Target, a phosphopantetheine-binding protein from Actinomycetes: MSDRITEESFVAAFSAALEEVTEEPLPPGFTLDSKFIDLDLDSMSRLEVITCLEDRLQQVIGDRMLGQSFTPRDLLDALNERSSGEKD

Starting design, a 94-residue minibinder: SPLLEELAKEFPPSLVERMRRAREEGDAREFWKLADEVVEELKAAGKDEKVARLLEMAFRKVRASGDPKMIDKATRIIHVYAEEGIKFSFNPYQ

A model of the two together, with the target as the first chain:
Amino acid sequence: MSDRITEESFVAAFSAALEEVTEEPLPPGFTLDSKFIDLDLDSMSRLEVITCLEDRLQQVIGDRMLGQSFTPRDLLDALNERSSGEKD
Amino acid sequence: SPLLEELAKEFPPSLVERMRRAREEGDAREFWKLADEVVEELKAAGKDEKVARLLEMAFRKVRASGDPKMIDKATRIIHVYAEEGIKFSFNPYQ
């Protein structure tokens, strides 16, 4: 049965996506609760990271979900709430 | 540019001058990058009308560049801001 996205798998996918776009590892001290705006990236580069993240997670992140997500944890929580079926 | 003159009253002169130079040189990607910094501050201050005006200016530069990948990204970003409640006077898909 398909399960929730774990914090560990999400962090791995996000870190890999960020490295693919920027060629740099996740910044020291950046956590799931850090704001996307605190990355040293403009909105186009952040969108590239999100697109790569979608591919790695095999998930679609819609514009509304993206616009209401300020941290990686916001995305993780939103994706998991959607897959629970109760709030889709 | 009236908008850039308004911004010069609120933001560091060096930032606004970099924006003017990017605009004059037709460097749409650099203009977008600089505009992003200003948009984040304007949005945090609740100045949604200026956010919309600045993003429209930046989008028009991206469109004029003719770069289809950059246009696609800018279009999605505008739509994401619209979902956040920013009111635009243009349709980025046209």
């Amino acid at each position: 049965m398909s399960d929730r996205i774990t914090e560990e798998s999400f962090v791995a996918a996000f870190s890999a996506a960020l490295e693919e776009v920027t060629e740099e590892p996740l910044p020291p001290g950046f956590t799931l609760d850090s704001k996307f705006i605190d990355l040293d990236l403009d909105s186009m580069s952040r969108l590239e990271v999100i697109t790569c993240l979608e591919d790695r997670l095999q998930q679609v992140i819609g514009d509304r979900m993206l616009g209401q997500s300020f941290t990686p944890r916001d995305l993780l929580d939103a994706l998991n709430e959607r897959s629970s079926g109760e709030k889709d | 540019s009236p908008l850039l003159e308004e911004l010069a009253k609120e933001f560091p002169p060096s930032l606004v001058e970099r924006m003017r130079r990017a605009r004059e040189e037709g460097d749409a990607r650099e203009f977008w990058k600089l505009a992003d910094e200003v948009v984040e501050e304007l949005k945090a201050a609740g100045k949604d009308e200026k956010v919309a005006r600045l993003l429209e200016m930046a989008f028009r530069k991206v469109r004029a560049s003719g770069d289809p990948k950059m246009i696609d990204k800018a279009t999605r970003i505008i739509h994401v801001y619209a979902e956040e409640g920013i009111k635009f006077s243009f349709n980025p898909y046209q």

The site is a mostly helical surface made of target I37, D42 to E48, T51, E54 and much of the stretch from I61 to Q68. The binder meets it with helices 3 and 5. Binder W32, M70 and I77 gather around target M44, while R29, E40, K73, R76 and E83 form salt bridges with target D42, R46, E48, D63 and R64, respectively.

All structures and outcomes here are computed, and none has been tested by experiment. Each mutant is made from the working design, the best so far, and compared with it. Residues belong to the binder unless marked as the target's.

K73R+E83Q is predicted to be tolerated, with no real gain, so the starting design stays. R73 keeps the lysine's salt bridge to target E48 and contact with target L47, and also reaches target M44. Neutral Q83 gives up the salt bridge to target R64. Elsewhere, E40 loses its bridge to target R46 and E84 leaves target G67. These losses are either cheap or offset by the arginine.

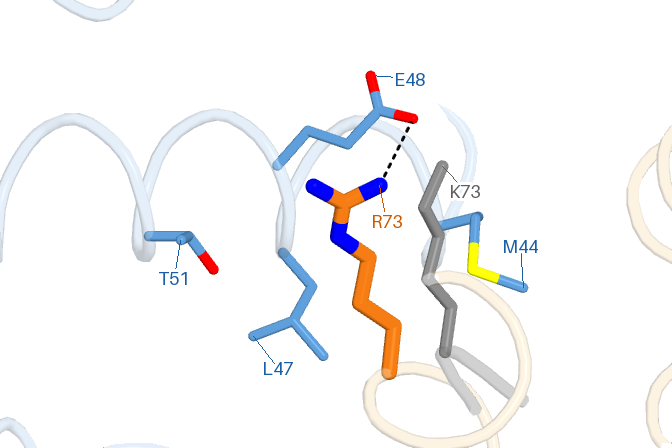
K73R beside target M44, L47, E48 and T51, with the old side chain gray, the new one orange and target residues blue. Throughout, dashed lines are the polar contacts of just the one model drawn; the text follows the consensus of the predictions, so the two can differ.

L3I+E84M scores above the starting design and becomes the working design. Position 3, in helix 1, has no lasting target contact before or after. Position 84, in helix 5, rests against target G67 in both. Glycine leaves the backbone exposed, and a nonpolar methionine may suit that surface better than a carboxylate, though the two edits are not tested apart.

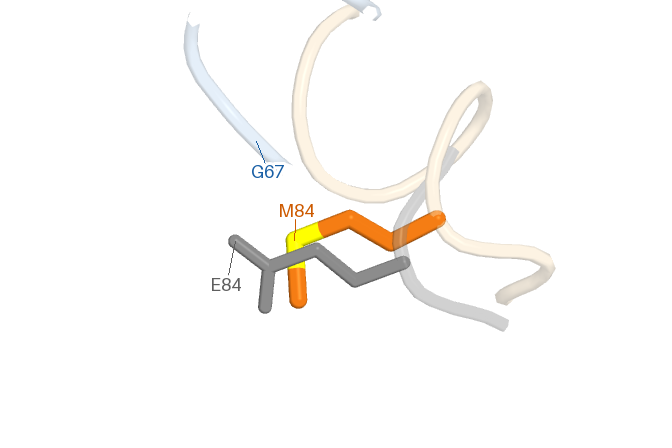
E84M next to target G67.

With V62P+K73E, predicted affinity decreases sharply. No reliable bound arrangement emerges, so only the old contacts offer clues. K73 lies along target M44 and L47 and pairs with target E48, which a glutamate would probably repel. V62 only grazes target M44, but proline lacks a backbone NH and could distort helix 4. Either edit might be enough.

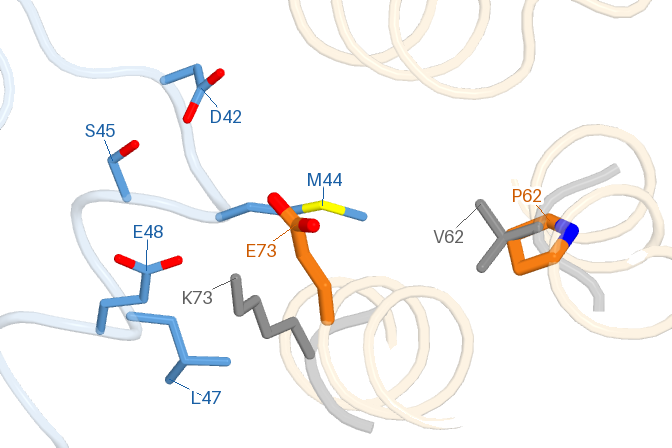
V62P+K73E laid onto the working design's pose, near target M44, L47 and E48.

D36S+R76L is expected to hurt badly, and the binder cannot be placed with confidence. In the working design, D36 of helix 3 hydrogen-bonds to target S43. R76 of helix 5 lies against target L47, bridges target E54 and D63, and hydrogen-bonds to the backbone of target I61. Leucine can make none of those polar contacts, a plausible cause, although the serine's share is unknown.

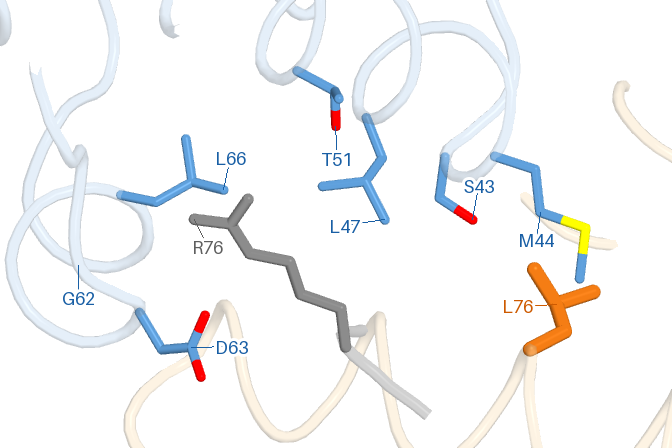
R76L overlaid on the working design's pose, with target L47, T51, D63 and L66.

V62I+A74R scores far below the working design and leaves the binding mode uncertain. V62 and A74, in helices 4 and 5, both sit at the fringe of target M44. Isoleucine adds little bulk, whereas arginine puts a long, charged chain beside a nonpolar target residue, making it the likelier culprit.

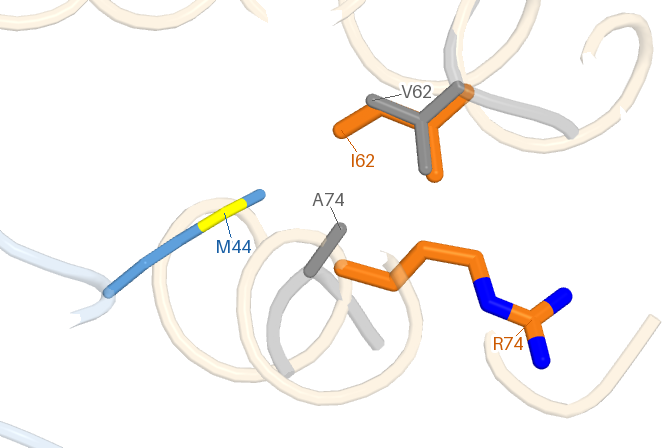
V62I+A74R superimposed on the working design's pose, beside target M44.

A74M alone is predicted to be severely damaging, again without a dependable complex. Methionine is uncharged and chemically compatible with target M44, so the problem appears to be size. Alanine hardly meets the target, but it may leave the room that target M44 or the binder's own helices need.

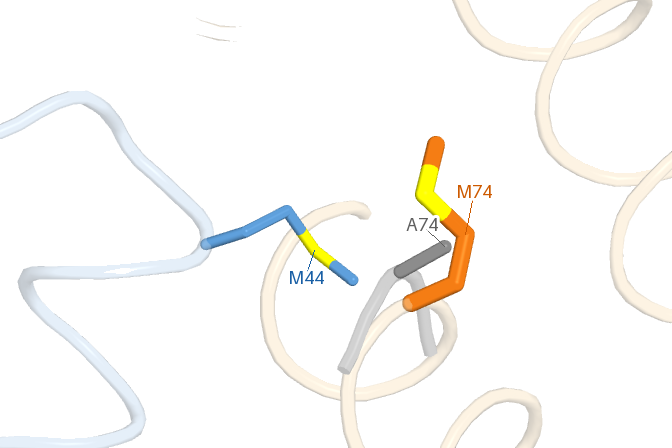
A74M and target M44.

Predicted affinity increases with D48N+H79R, and both edits are carried forward. Position 48, in helix 4, makes no persistent target contact as either residue. Position 79, in helix 5, only brushes target D63 before and after. Both edits make the binder more positive, which may suit an acidic target, but the direct contacts do not explain the gain.

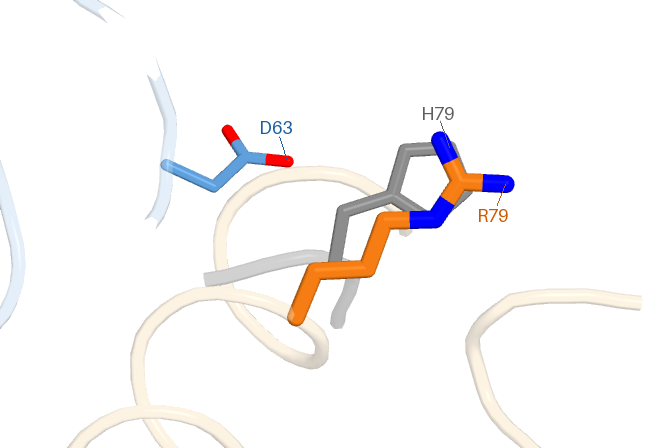
H79R near target D63.

R76M+R79H scores far below the new working design, with no trustworthy placement on the target. Earlier designs dock with H79, so suspicion falls mainly on R76M. Methionine could still cover target L47, but it cannot pair with target E54 and D63 or donate a hydrogen bond to the backbone of target I61.

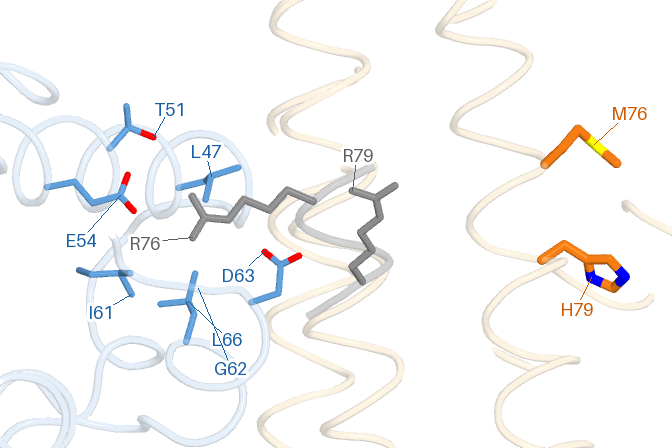
R76M+R79H laid onto the working design's pose, with target L47, E54, I61 and D63.

For R76K+I77T, the predicted damage is large and the bound geometry unresolved. Lysine keeps the charge, but it is shorter than arginine and less able to engage several partners at once. Threonine puts a smaller, polar group where I77 fits against target S43, M44 and L47. Both changes strike the middle of the interface, and their effects cannot be separated.

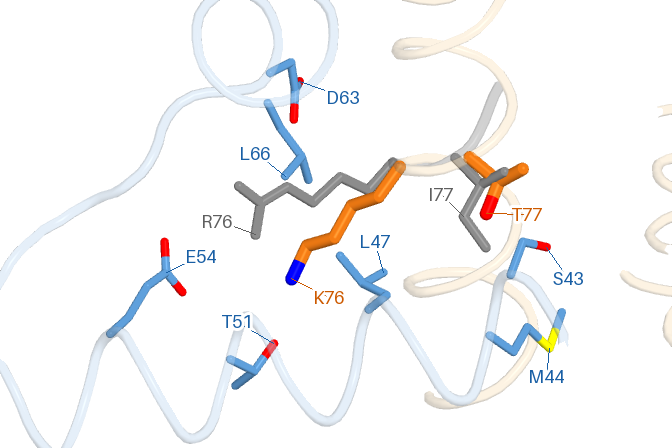
R76K+I77T overlaid on the working design's pose, among target S43, M44, L47, E54 and D63.

D36N+E40R is expected to hurt greatly and yields no convincing complex. The edits remove neighboring acids from helix 3: D36, which hydrogen-bonds to target S43, and E40, which pairs with target R46. Asparagine can still form hydrogen bonds, and the first mutant loses the E40 bridge without net harm. Repulsion or crowding between R40 and target R46 is therefore a more plausible explanation.

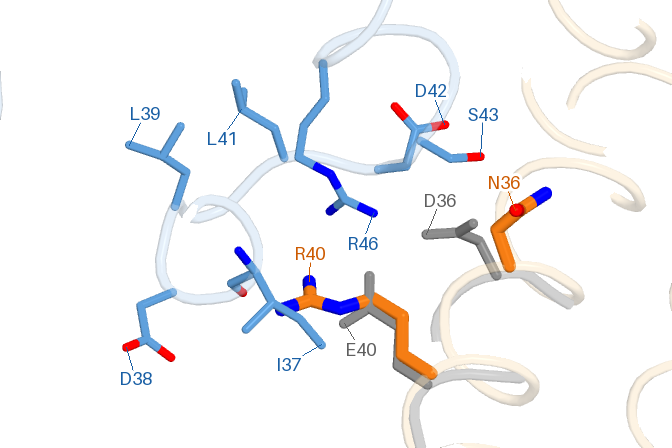
D36N+E40R set on the working design's pose, near target I37, D42, S43 and R46.

D36Y+V62Q brings a steep decrease in predicted affinity, and the binder finds no well-defined position. Tyrosine replaces a small hydrogen-bonding partner of target S43 with a large ring. Glutamine puts a longer, polar side chain near target M44, where it could disturb the packing of helix 4. This mutant alone cannot show which matters.

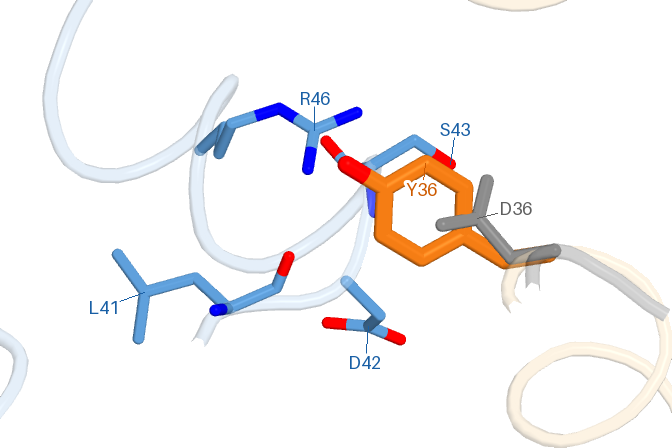
D36Y superimposed on the working design's pose, with target L41, D42, S43 and R46.

S14E scores about level with the working design and is not kept. Neither serine nor glutamate at this helix 2 position holds a contact with the target, which fits the lack of effect.

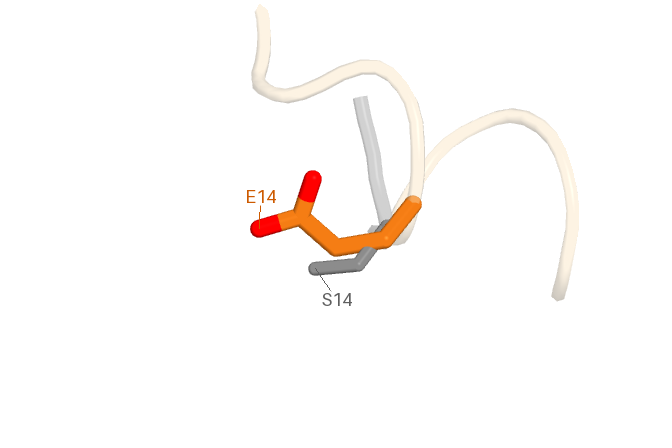
S14E, with no target residue close enough to draw.

E40W+V62F is predicted to be highly damaging. W40 trades the salt bridge with target R46 for contact with target I37, and F62 presses on target M44, which valine only skims. Meanwhile I77 loses touch with target L47. The rings may shift the binder into a poorer fit despite making new contacts of their own.

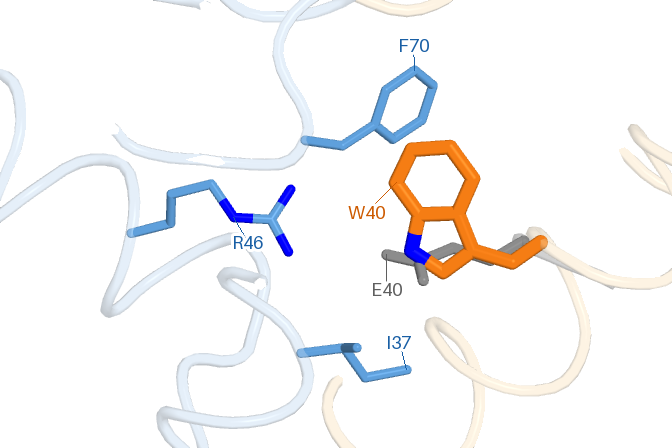
E40W with target I37, R46 and F70, the old binder laid onto the new pose.

D36Y+E83V is predicted to be tolerated, leaving the working design unchanged. Y36 leans on target S43 without the aspartate's hydrogen bonds. V83 loses the salt bridge to target R64, but stays against target D63 and R64 and makes a backbone hydrogen bond to the latter. K73 picks up target M44 and M84 picks up target Q68, while I77 loses target M44 and L47. Since tyrosine can fit at 36, V62Q becomes the stronger suspect in D36Y+V62Q.

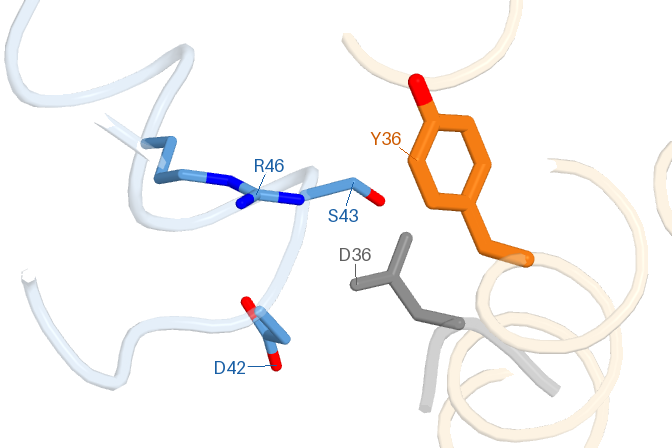
D36Y beside target D42, S43 and R46.

W32H+E83W scores far below the working design, and its docking is unreliable. W32, in helix 3, both hydrogen-bonds to target S43 and covers target M44, a double role that the smaller histidine may not fill. Tryptophan at 83 removes the bridge to target R64, which glutamine and valine do without, so any harm there more likely comes from bulk.

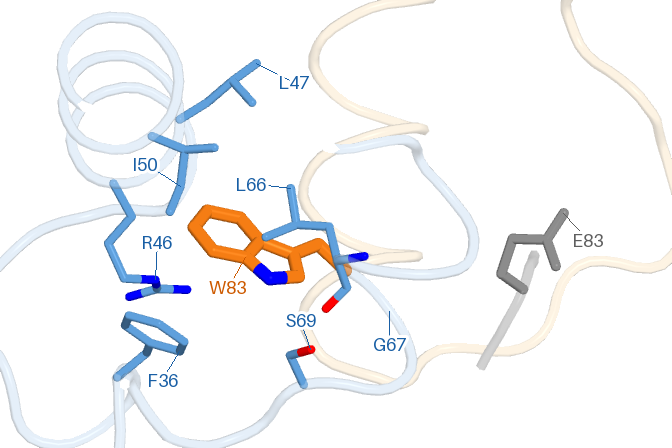
E83W laid onto the working design's pose, near target F36, R46, L47, I50 and L66.

M84V is predicted to be advantageous and joins the working design. Valine sits on target G67 as methionine does, and K73 gains contact with target M44. The benefit belongs to this single edit, perhaps because a compact nonpolar side chain lets helix 5 settle more snugly against the target.

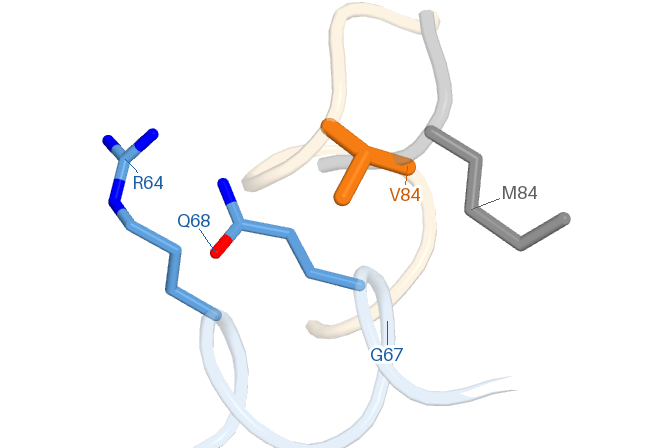
M84V with target R64, G67 and Q68.

A45R+E83D is expected to hurt substantially and is dropped. Position 45, in helix 3, has no stable target contact either way. E83 lies against target D63 and R64, with a salt bridge and a backbone hydrogen bond to the latter. The shorter D83 loses these and brings its negative charge close to target D63, while K73 slips off target M44. Repulsion is a reasonable inference, since neutral glutamine and valine are tolerated at 83, but A45R may contribute.

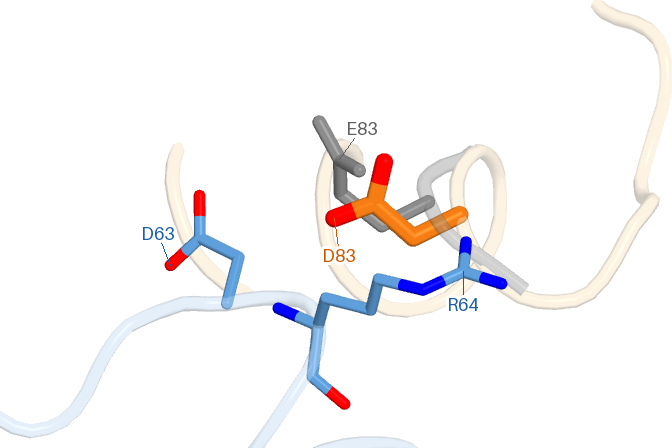
E83D next to target D63 and R64.

The best design overall is L3I+D48N+H79R+E84V, which scores far above the start and has a confidently predicted interface: SPILEELAKEFPPSLVERMRRAREEGDAREFWKLADEVVEELKAAGKNEKVARLLEMAFRKVRASGDPKMIDKATRIIRVYAEVGIKFSFNPYQ

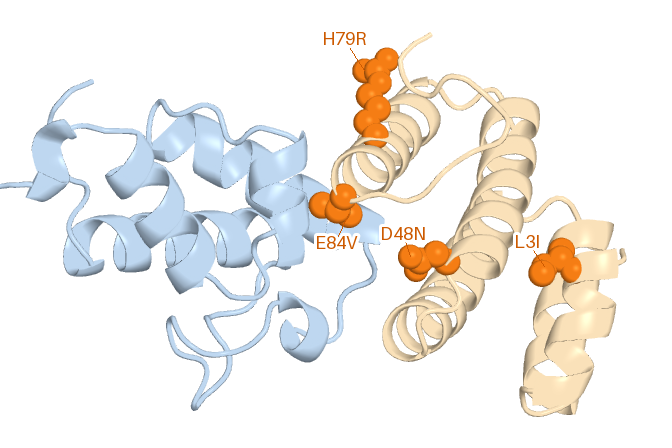
The final complex, with the target pale blue, the binder pale orange and side chains that differ from the start as orange spheres.

The predictions favor a binder that covers target M44 and L47 with nonpolar surface and matches the charges around them. W32, M70, I77 and the aliphatic parts of K73 and R76 supply that cover, with V80 extending it to target L66. The surrounding acids call for positive partners: R29 for target D42, lysine or arginine at 73 for target E48, and arginine at 76 for target E54 and D63. Every mutant replacing R76 scores far lower, though each carries a second edit.

Toward the edges, D36 meets target S43, E40 meets target R46 and E83 meets target R64, yet each of these polar interactions can be lost in some setting without a net predicted cost. Over target G67, a compact nonpolar residue at 84 is preferred, valine ahead of methionine. N48 and R79 are favored as a pair, possibly for their effect on overall charge.

The clearest thing to avoid is a large side chain at 74. With less certainty, because the edits come in pairs, the predictions also disfavor replacing V62, shrinking W32 or I77, putting tryptophan at 40 or 83, and placing like charges against target R46, E48 or D63.